A leucine on the last strand of ThiS, a sulfur carrier protein from Corynebacterium, sat amid the small, nonpolar residues of the site we will look at today. Aspartates lay nearby, and an antibody Fv was modelled across both kinds of surface.

The target sequence: MFTLTINDSPQRFSSPITVAEVVRQHTGSAETAGIAVAVDATVVPAAEWAEHTLSADHTIDILTAAQGG

The starting Fv: VH: QVQLVQSGAEVKKPGASVKVSCRASGYTSTHLSVSWVRQAPGQGLEWMGWIDRKNGETDYSQKLQGRVTMTTDTSTNTVYMELRTLQSDDTAVYYCARSKRIVLGEFVYHILLVWGQGTTVTVSS VL: DVVMTQSPLSLPVTLGQPASISCRSSQSLWRNFFGNALNWFQQGPGQSPRRLIYKASNRASGVPDRFSGSGSGTDFTLKISRVEAEDVGVYYCMQGSSSPPTFGGGTKVEIK

Backbone model:
Amino acid sequence: MFTLTINDSPQRFSSPITVAEVVRQHTGSAETAGIAVAVDATVVPAAEWAEHTLSADHTIDILTAAQGG
Amino acid sequence: QVQLVQSGAEVKKPGASVKVSCRASGYTSTHLSVSWVRQAPGQGLEWMGWIDRKNGETDYSQKLQGRVTMTTDTSTNTVYMELRTLQSDDTAVYYCARSKRIVLGEFVYHILLVWGQGTTVTVSS
Amino acid sequence: DVVMTQSPLSLPVTLGQPASISCRSSQSLWRNFFGNALNWFQQGPGQSPRRLIYKASNRASGVPDRFSGSGSGTDFTLKISRVEAEDVGVYYCMQGSSSPPTFGGGTKVEIK
């Protein structure tokens, strides 16, 4: 068991999860355009999300670019 | 949730050093970053610096560069701030704050989240 | 360093009346992906600061809805729609868009 704190909201996980899947669950979409992710305050490039596995306590910041209003 | 518990009040003479501790409790992350901010009596808030608990990287305010050292002990979830060559105008309440420092392109983003209870340091002869 | 200028320095207010505090930055705080990293902290007498507002307009968890933040770029405002006795204290803005983070000089809110 481990906890990911995603945009300051803690969630518990029982098995490893990729950054890609965390983003998909958070945004409700597989789209990566306009999204930046930091793991423990270090930005992870979108090309690496599918291979970046999370299996311990981490802080995740999902940052969305401003969209036209 | 995370609490930051600081060491107790200190009284020092000019020229001495002080070392203040800040321990995270509630849950543990070895990746917590901590900023230190001080407040002289009746004055505003002054950022002193930041330490990355993961790798020990530090960034100090230019005013205090050379007098301040921040260190971390991950085995105890504790960060330390040492201020040397104390003078009377170093009398202040010293706060630690859970923080993040995110670098995206050329920009650095600072976030201060949860503050410790403060540690009063009095410097008098 | 980004200079943060607050006004007024002292704000006596009648219970139940609105209060408004201004914060200006010496350069734009807008950043793509971050928005305006302008924060408001409240420090009650003898207390540690607590976070009220982040990214200019978002209330932190547990902050009453009588507190609201607005503004962008260089001009920001904190409003209290109806001041209560527990709101006395000093309010600070802080910018987190440029290193080092810097604070405004504070606004002391007190009941007259």

Every structure and effect on binding here was a computed estimate, presumably sensible but never measured. Numbering runs sequentially along each chain, and residues without a VH or VL label are the target's.

At the start, VL F33 lay against that leucine, L63, and against G34, I35, A36 and A65. VH I102 and VH L104 covered neighbouring residues, while VH K100 formed salt bridges with D8 and D61. This design was our first lead.

## Variant 1

With VL N32→V/F33→I, in CDR-L1, predicted binding was far weaker. The asparagine had rested on A65 and the phenylalanine had spanned the nonpolar patch, but now the Fv could not be placed reliably. Both replacements were hydrophobic, so greasiness alone seemed insufficient.

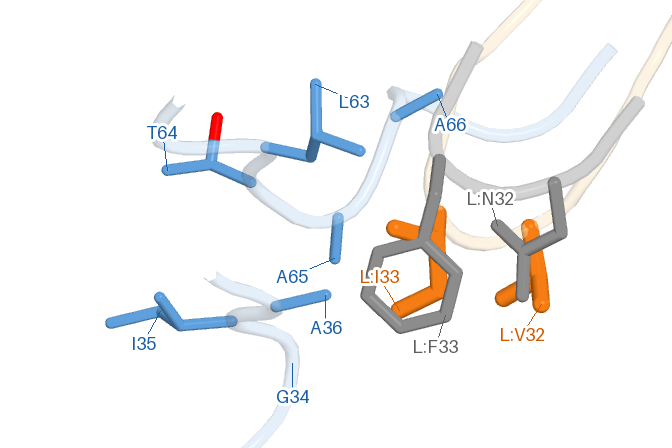
VL N32→V/F33→I near G34, A36, L63 and A65, with old side chains gray, new ones orange and target residues blue. Only one of the repeated predictions is pictured each time, with dashes for its possible hydrogen bonds; the text counts only contacts that most of the models share.

## Variant 2

VL F33→R was expected to be a far weaker binder. This change alone left the complex without a dependable arrangement, probably because it put a flexible, charged side chain where a flat ring had covered A36 and L63.

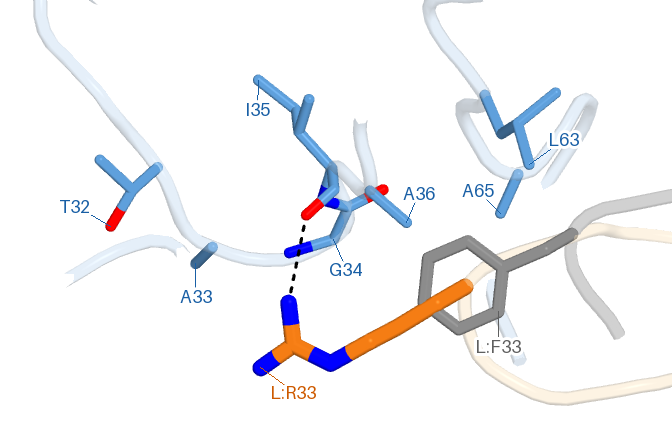
VL F33→R near G34, I35, A36, L63 and A65.

## Variant 3

VH Y27→N, in CDR-H1, was predicted to be harmless but no help. Neither side chain kept in touch with the target, and the lead stayed as it was.

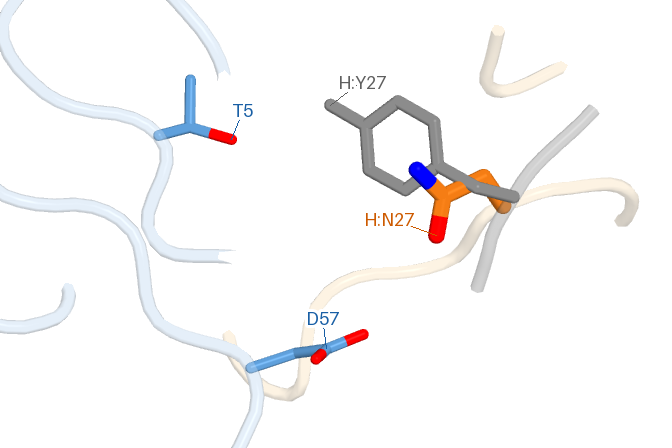
VH Y27→N with target T5 and D57.

## Variant 4

VH Y27→F/I102→V/L104→T with VL N32→D brought a large predicted loss, and no trustworthy complex emerged. In CDR-H3, VH I102 had covered A41 and D61, and VH L104 had covered A36 and V43. Shortening both may have loosened the fit, though the other changes could share the blame.

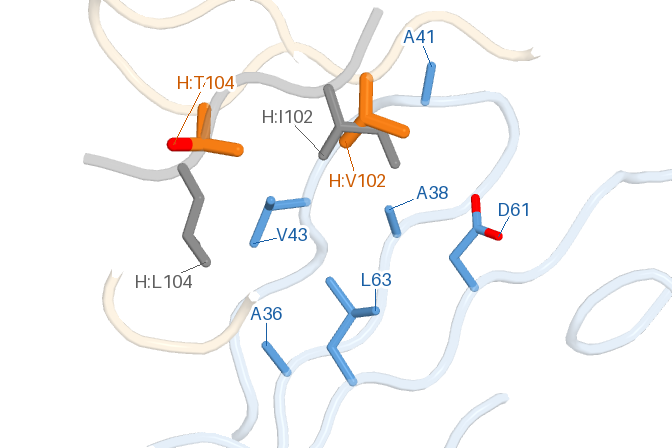
VH I102→V/L104→T near A36, A41, V43 and D61.

## Variant 5

VH H31→K/L112→M was predicted to be helpful and became the current lead. In CDR-H1, the lysine kept the histidine's contact with D40 and added a hydrogen bond to the D57 backbone. VH K54 gained one to the D40 backbone, and VH Y27 reached T3. A long, positive side chain plausibly suited this acidic edge, but the methionine, off the interface in CDR-H3, was never tested separately.

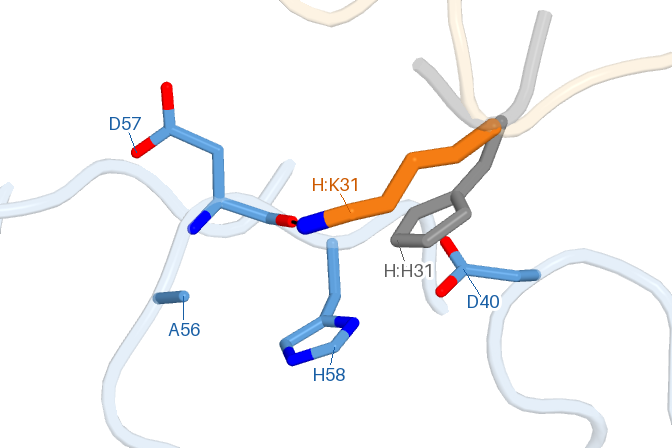
VH H31→K near D40, D57 and H58.

## Variant 6

Predicted binding fell steeply with VH Y27→E/I102→R and VL N32→Y/F33→P. The binding mode became uncertain. The changes had put a charge where VH I102 met A38, A41 and D61, removed the aromatic ring over L63, and replaced VL N32, by now hydrogen-bonded to the A66 backbone. Any of these could have mattered.

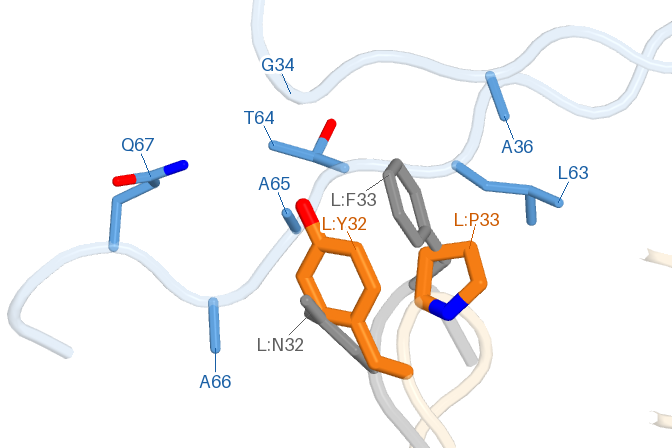
VL N32→Y/F33→P, laid onto the earlier design's pose, near L63, A65 and A66.

## Variant 7

VL P100→L, in CDR-L3, gave a predicted gain and was carried forward. Neither residue had a lasting target contact. Elsewhere, VL R51 replaced VH K100 as the salt-bridge partner of D8, and VH Y27 left T3. Removing proline may have let the loop settle differently, but the contacts did not explain the gain.

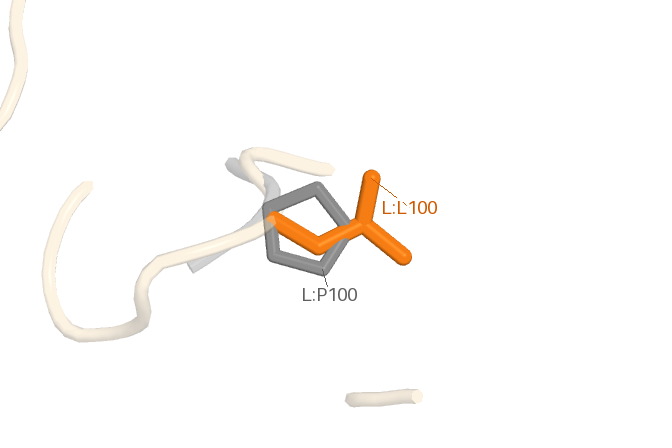
VL P100→L, with no target residue close enough to draw.

## Variant 8

VH T28→R/L104→I with VL Y54→N/K55→H left predicted binding about level, so the current lead stood. The arginine reached D57 from CDR-H1, while the isoleucine only grazed A36 and V43. The framework tyrosine's hydrogen bond to D8 vanished, the CDR-L2 histidine lost a faint touch on L63, and VL F33 slipped off G34 and I35. Either these contacts were dispensable or the effects cancelled.

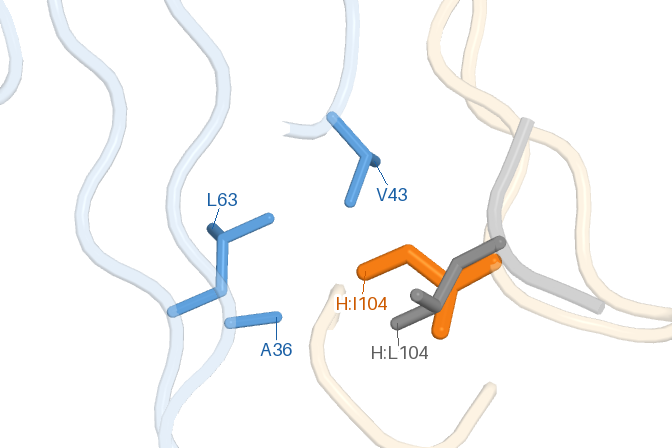
VH L104→I near A36, V43 and L63.

## Variant 9

VH K31→R/L32→F/I102→P with VL F33→H was expected to be a much weaker binder. VH K31 and VH L32 had both leaned on D40, but no convincing placement survived. Proline could have distorted CDR-H3, and histidine offered the nonpolar patch a smaller, more polar ring. The effects could not be separated.

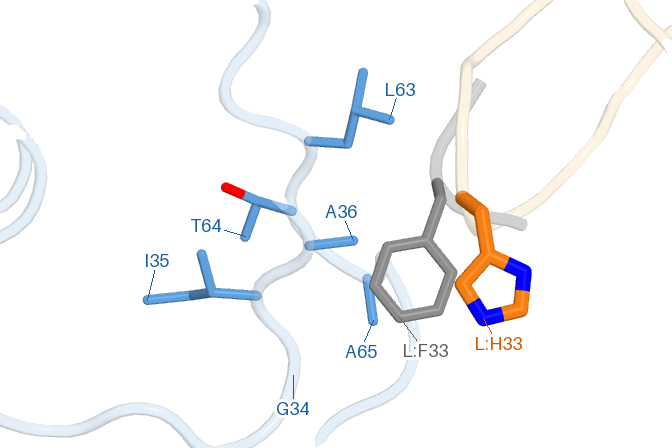
VL F33→H, laid onto the earlier design's pose, near G34, A36, L63 and A65.

## Variant 10

For VH R101→K with VL F33→W, predicted binding was essentially unchanged, and the pair was not kept. Tryptophan covered the same residues as phenylalanine, suggesting that another broad, hydrophobic ring could serve. In CDR-H3, lysine merely brushed A41, as arginine had.

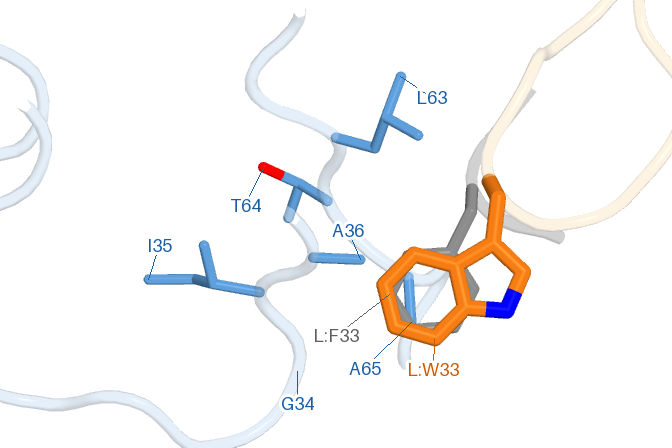
VL F33→W with G34, I35, A36, L63, T64 and A65.

## Variant 11

VH V103→M with VL F33→I was predicted to be very harmful. Isoleucine held L63, T64 and A65 but no longer reached G34, I35 or A36. VL N32 lost A65 and A66, and VH L104 lost A36. Since the CDR-H3 methionine only skimmed V43, like the valine before it, the missing ring was the likelier cause.

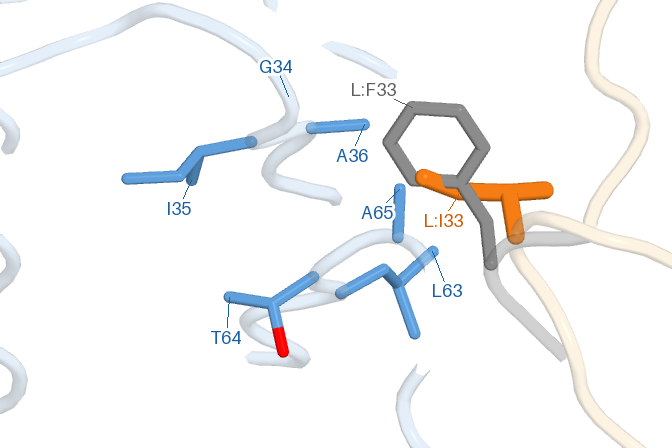
VL F33→I with G34, I35, A36, L63, T64 and A65.

## Variant 12

A large predicted loss followed VH Y27→D/L104→R with VL N32→D/K55→Q, and the Fv found no well-defined position. VH Y27 and VL K55 had been marginal contacts. More suspect were the charges replacing VH L104, over nonpolar A36 and V43, and VL N32, beside A65 and A66.

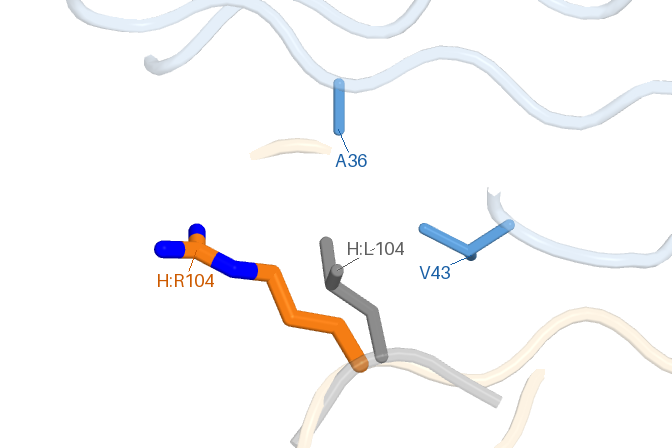
VH L104→R, laid onto the earlier design's pose, near A36 and V43.

## Variant 13

VH S99→T/Y109→S/L113→D with VL S99→R was expected to be a stronger binder and took over as the current lead. These CDR-H3 and CDR-L3 positions made no persistent target contact before or after. VH K100 regained D8 from VL R51, and VH L32 left D40. The benefit was presumably indirect, perhaps through loop shape.

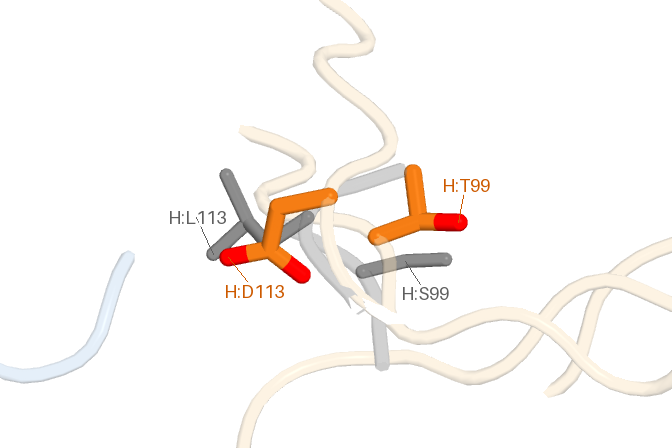
VH S99→T/L113→D, with no target residue close enough to draw.

## Variant 14

VH T30→L, in CDR-H1, made no appreciable difference to predicted binding and was dropped. Leucine gave up the threonine's faint contacts with D40 and T59. VH K31 recovered its hydrogen bond to the D57 backbone and VH L32 returned to D40, without net benefit.

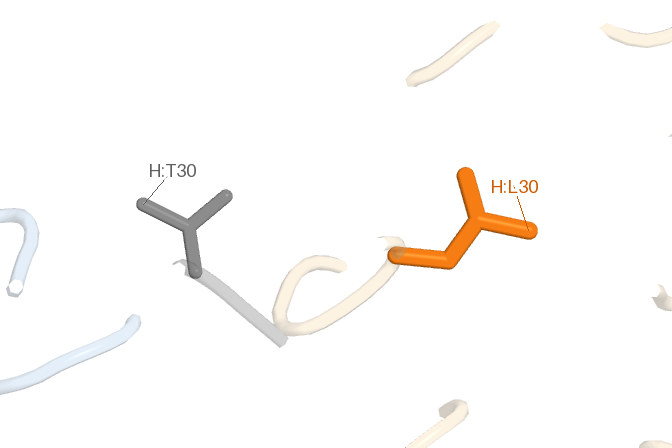
VH T30→L, with the old binder laid onto the new pose and no target residue close enough to draw.

## Variant 15

VH F107→L with VL W30→F was predicted to be neutral, leaving the current lead in place. The CDR-H3 position stayed clear of the target. In CDR-L1, the smaller ring scarcely reached A66, where tryptophan had rested, so that contact appeared to matter little.

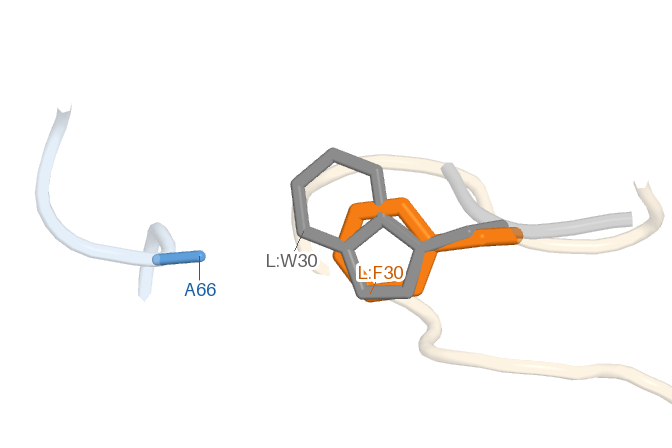
VL W30→F near A66.

## Variant 16

Predicted binding was stronger with VH S33→G/F107→L/I111→T and VL S98→T, and all were kept. None of these positions, in CDR-H1, CDR-H3 and CDR-L3, engaged the target before or after, but VH L32 settled back onto D40. The neighbouring glycine may have eased that, although the same contact had returned in variant 14 without a gain.

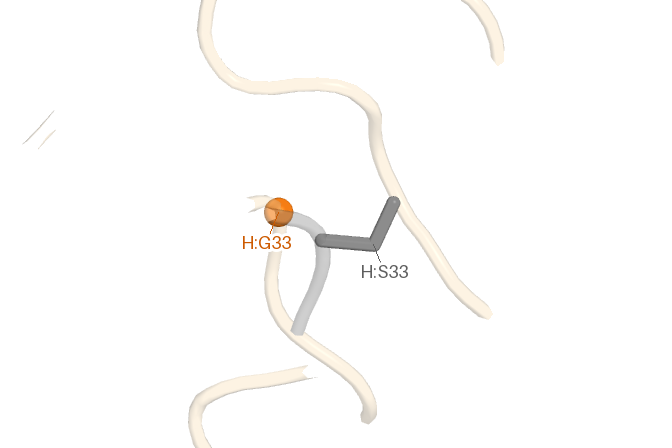
VH S33→G, with no target residue close enough to draw.

## Variant 17

VH L32→Y, in CDR-H1, produced a predicted loss and was not kept. Leucine had sat against D40, whereas tyrosine only glanced off T59. VH K31 gained a salt bridge to D40, but VH K54 lost its hydrogen bond to that residue's backbone. The bulkier ring probably disturbed the fit there.

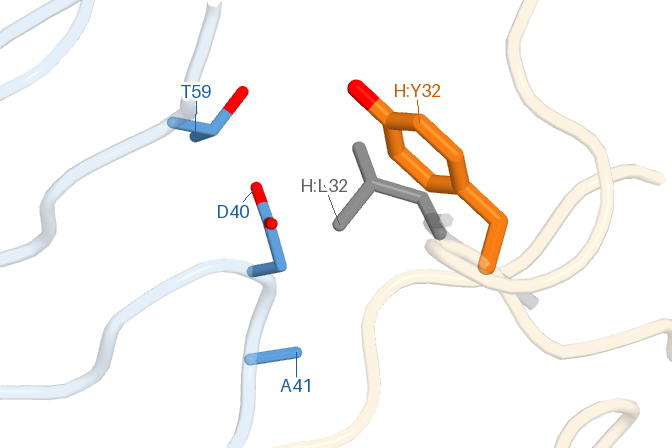
VH L32→Y near D40, A41 and T59.

## What the target wanted

Variant 16 was the best overall, with a confidently modelled interface and predicted binding far stronger than at the start.

Its sequence: VH: QVQLVQSGAEVKKPGASVKVSCRASGYTSTKLGVSWVRQAPGQGLEWMGWIDRKNGETDYSQKLQGRVTMTTDTSTNTVYMELRTLQSDDTAVYYCARTKRIVLGELVSHTMDVWGQGTTVTVSS VL: DVVMTQSPLSLPVTLGQPASISCRSSQSLWRNFFGNALNWFQQGPGQSPRRLIYKASNRASGVPDRFSGSGSGTDFTLKISRVEAEDVGVYYCMQGSTRLPTFGGGTKVEIK

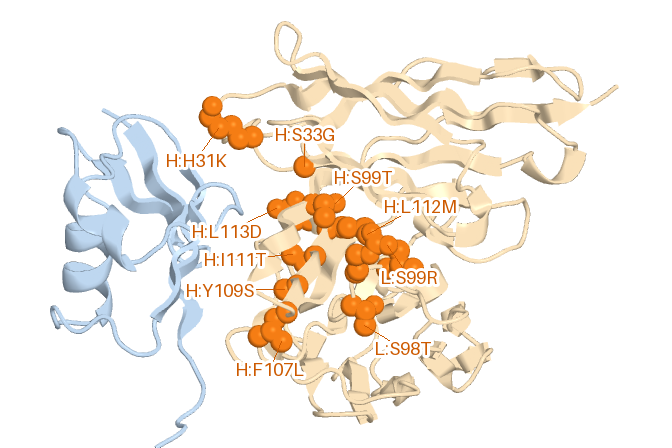
The final complex, with the target pale blue, the binder pale orange and side chains that differ from the start as orange spheres.

The predictions favored, above all, a broad hydrophobic ring at VL 33, phenylalanine or tryptophan, spanning G34 to A36 and L63 to A65. Beside it, they favored keeping VL N32 at the A66 backbone and aliphatic side chains at VH 102 and VH 104, over A38, A41, A36 and V43, although these were only ever changed in combination.

At the acidic edges, the favored design set VH K100 against D8 and D61, and VH K31, VH L32 and VH K54 around D40. Further predicted gains came from loop positions outside the interface, for reasons the contacts left unclear. The things to avoid were charge over the nonpolar patch, a smaller side chain at VL 33, and a bulky aromatic at VH 32.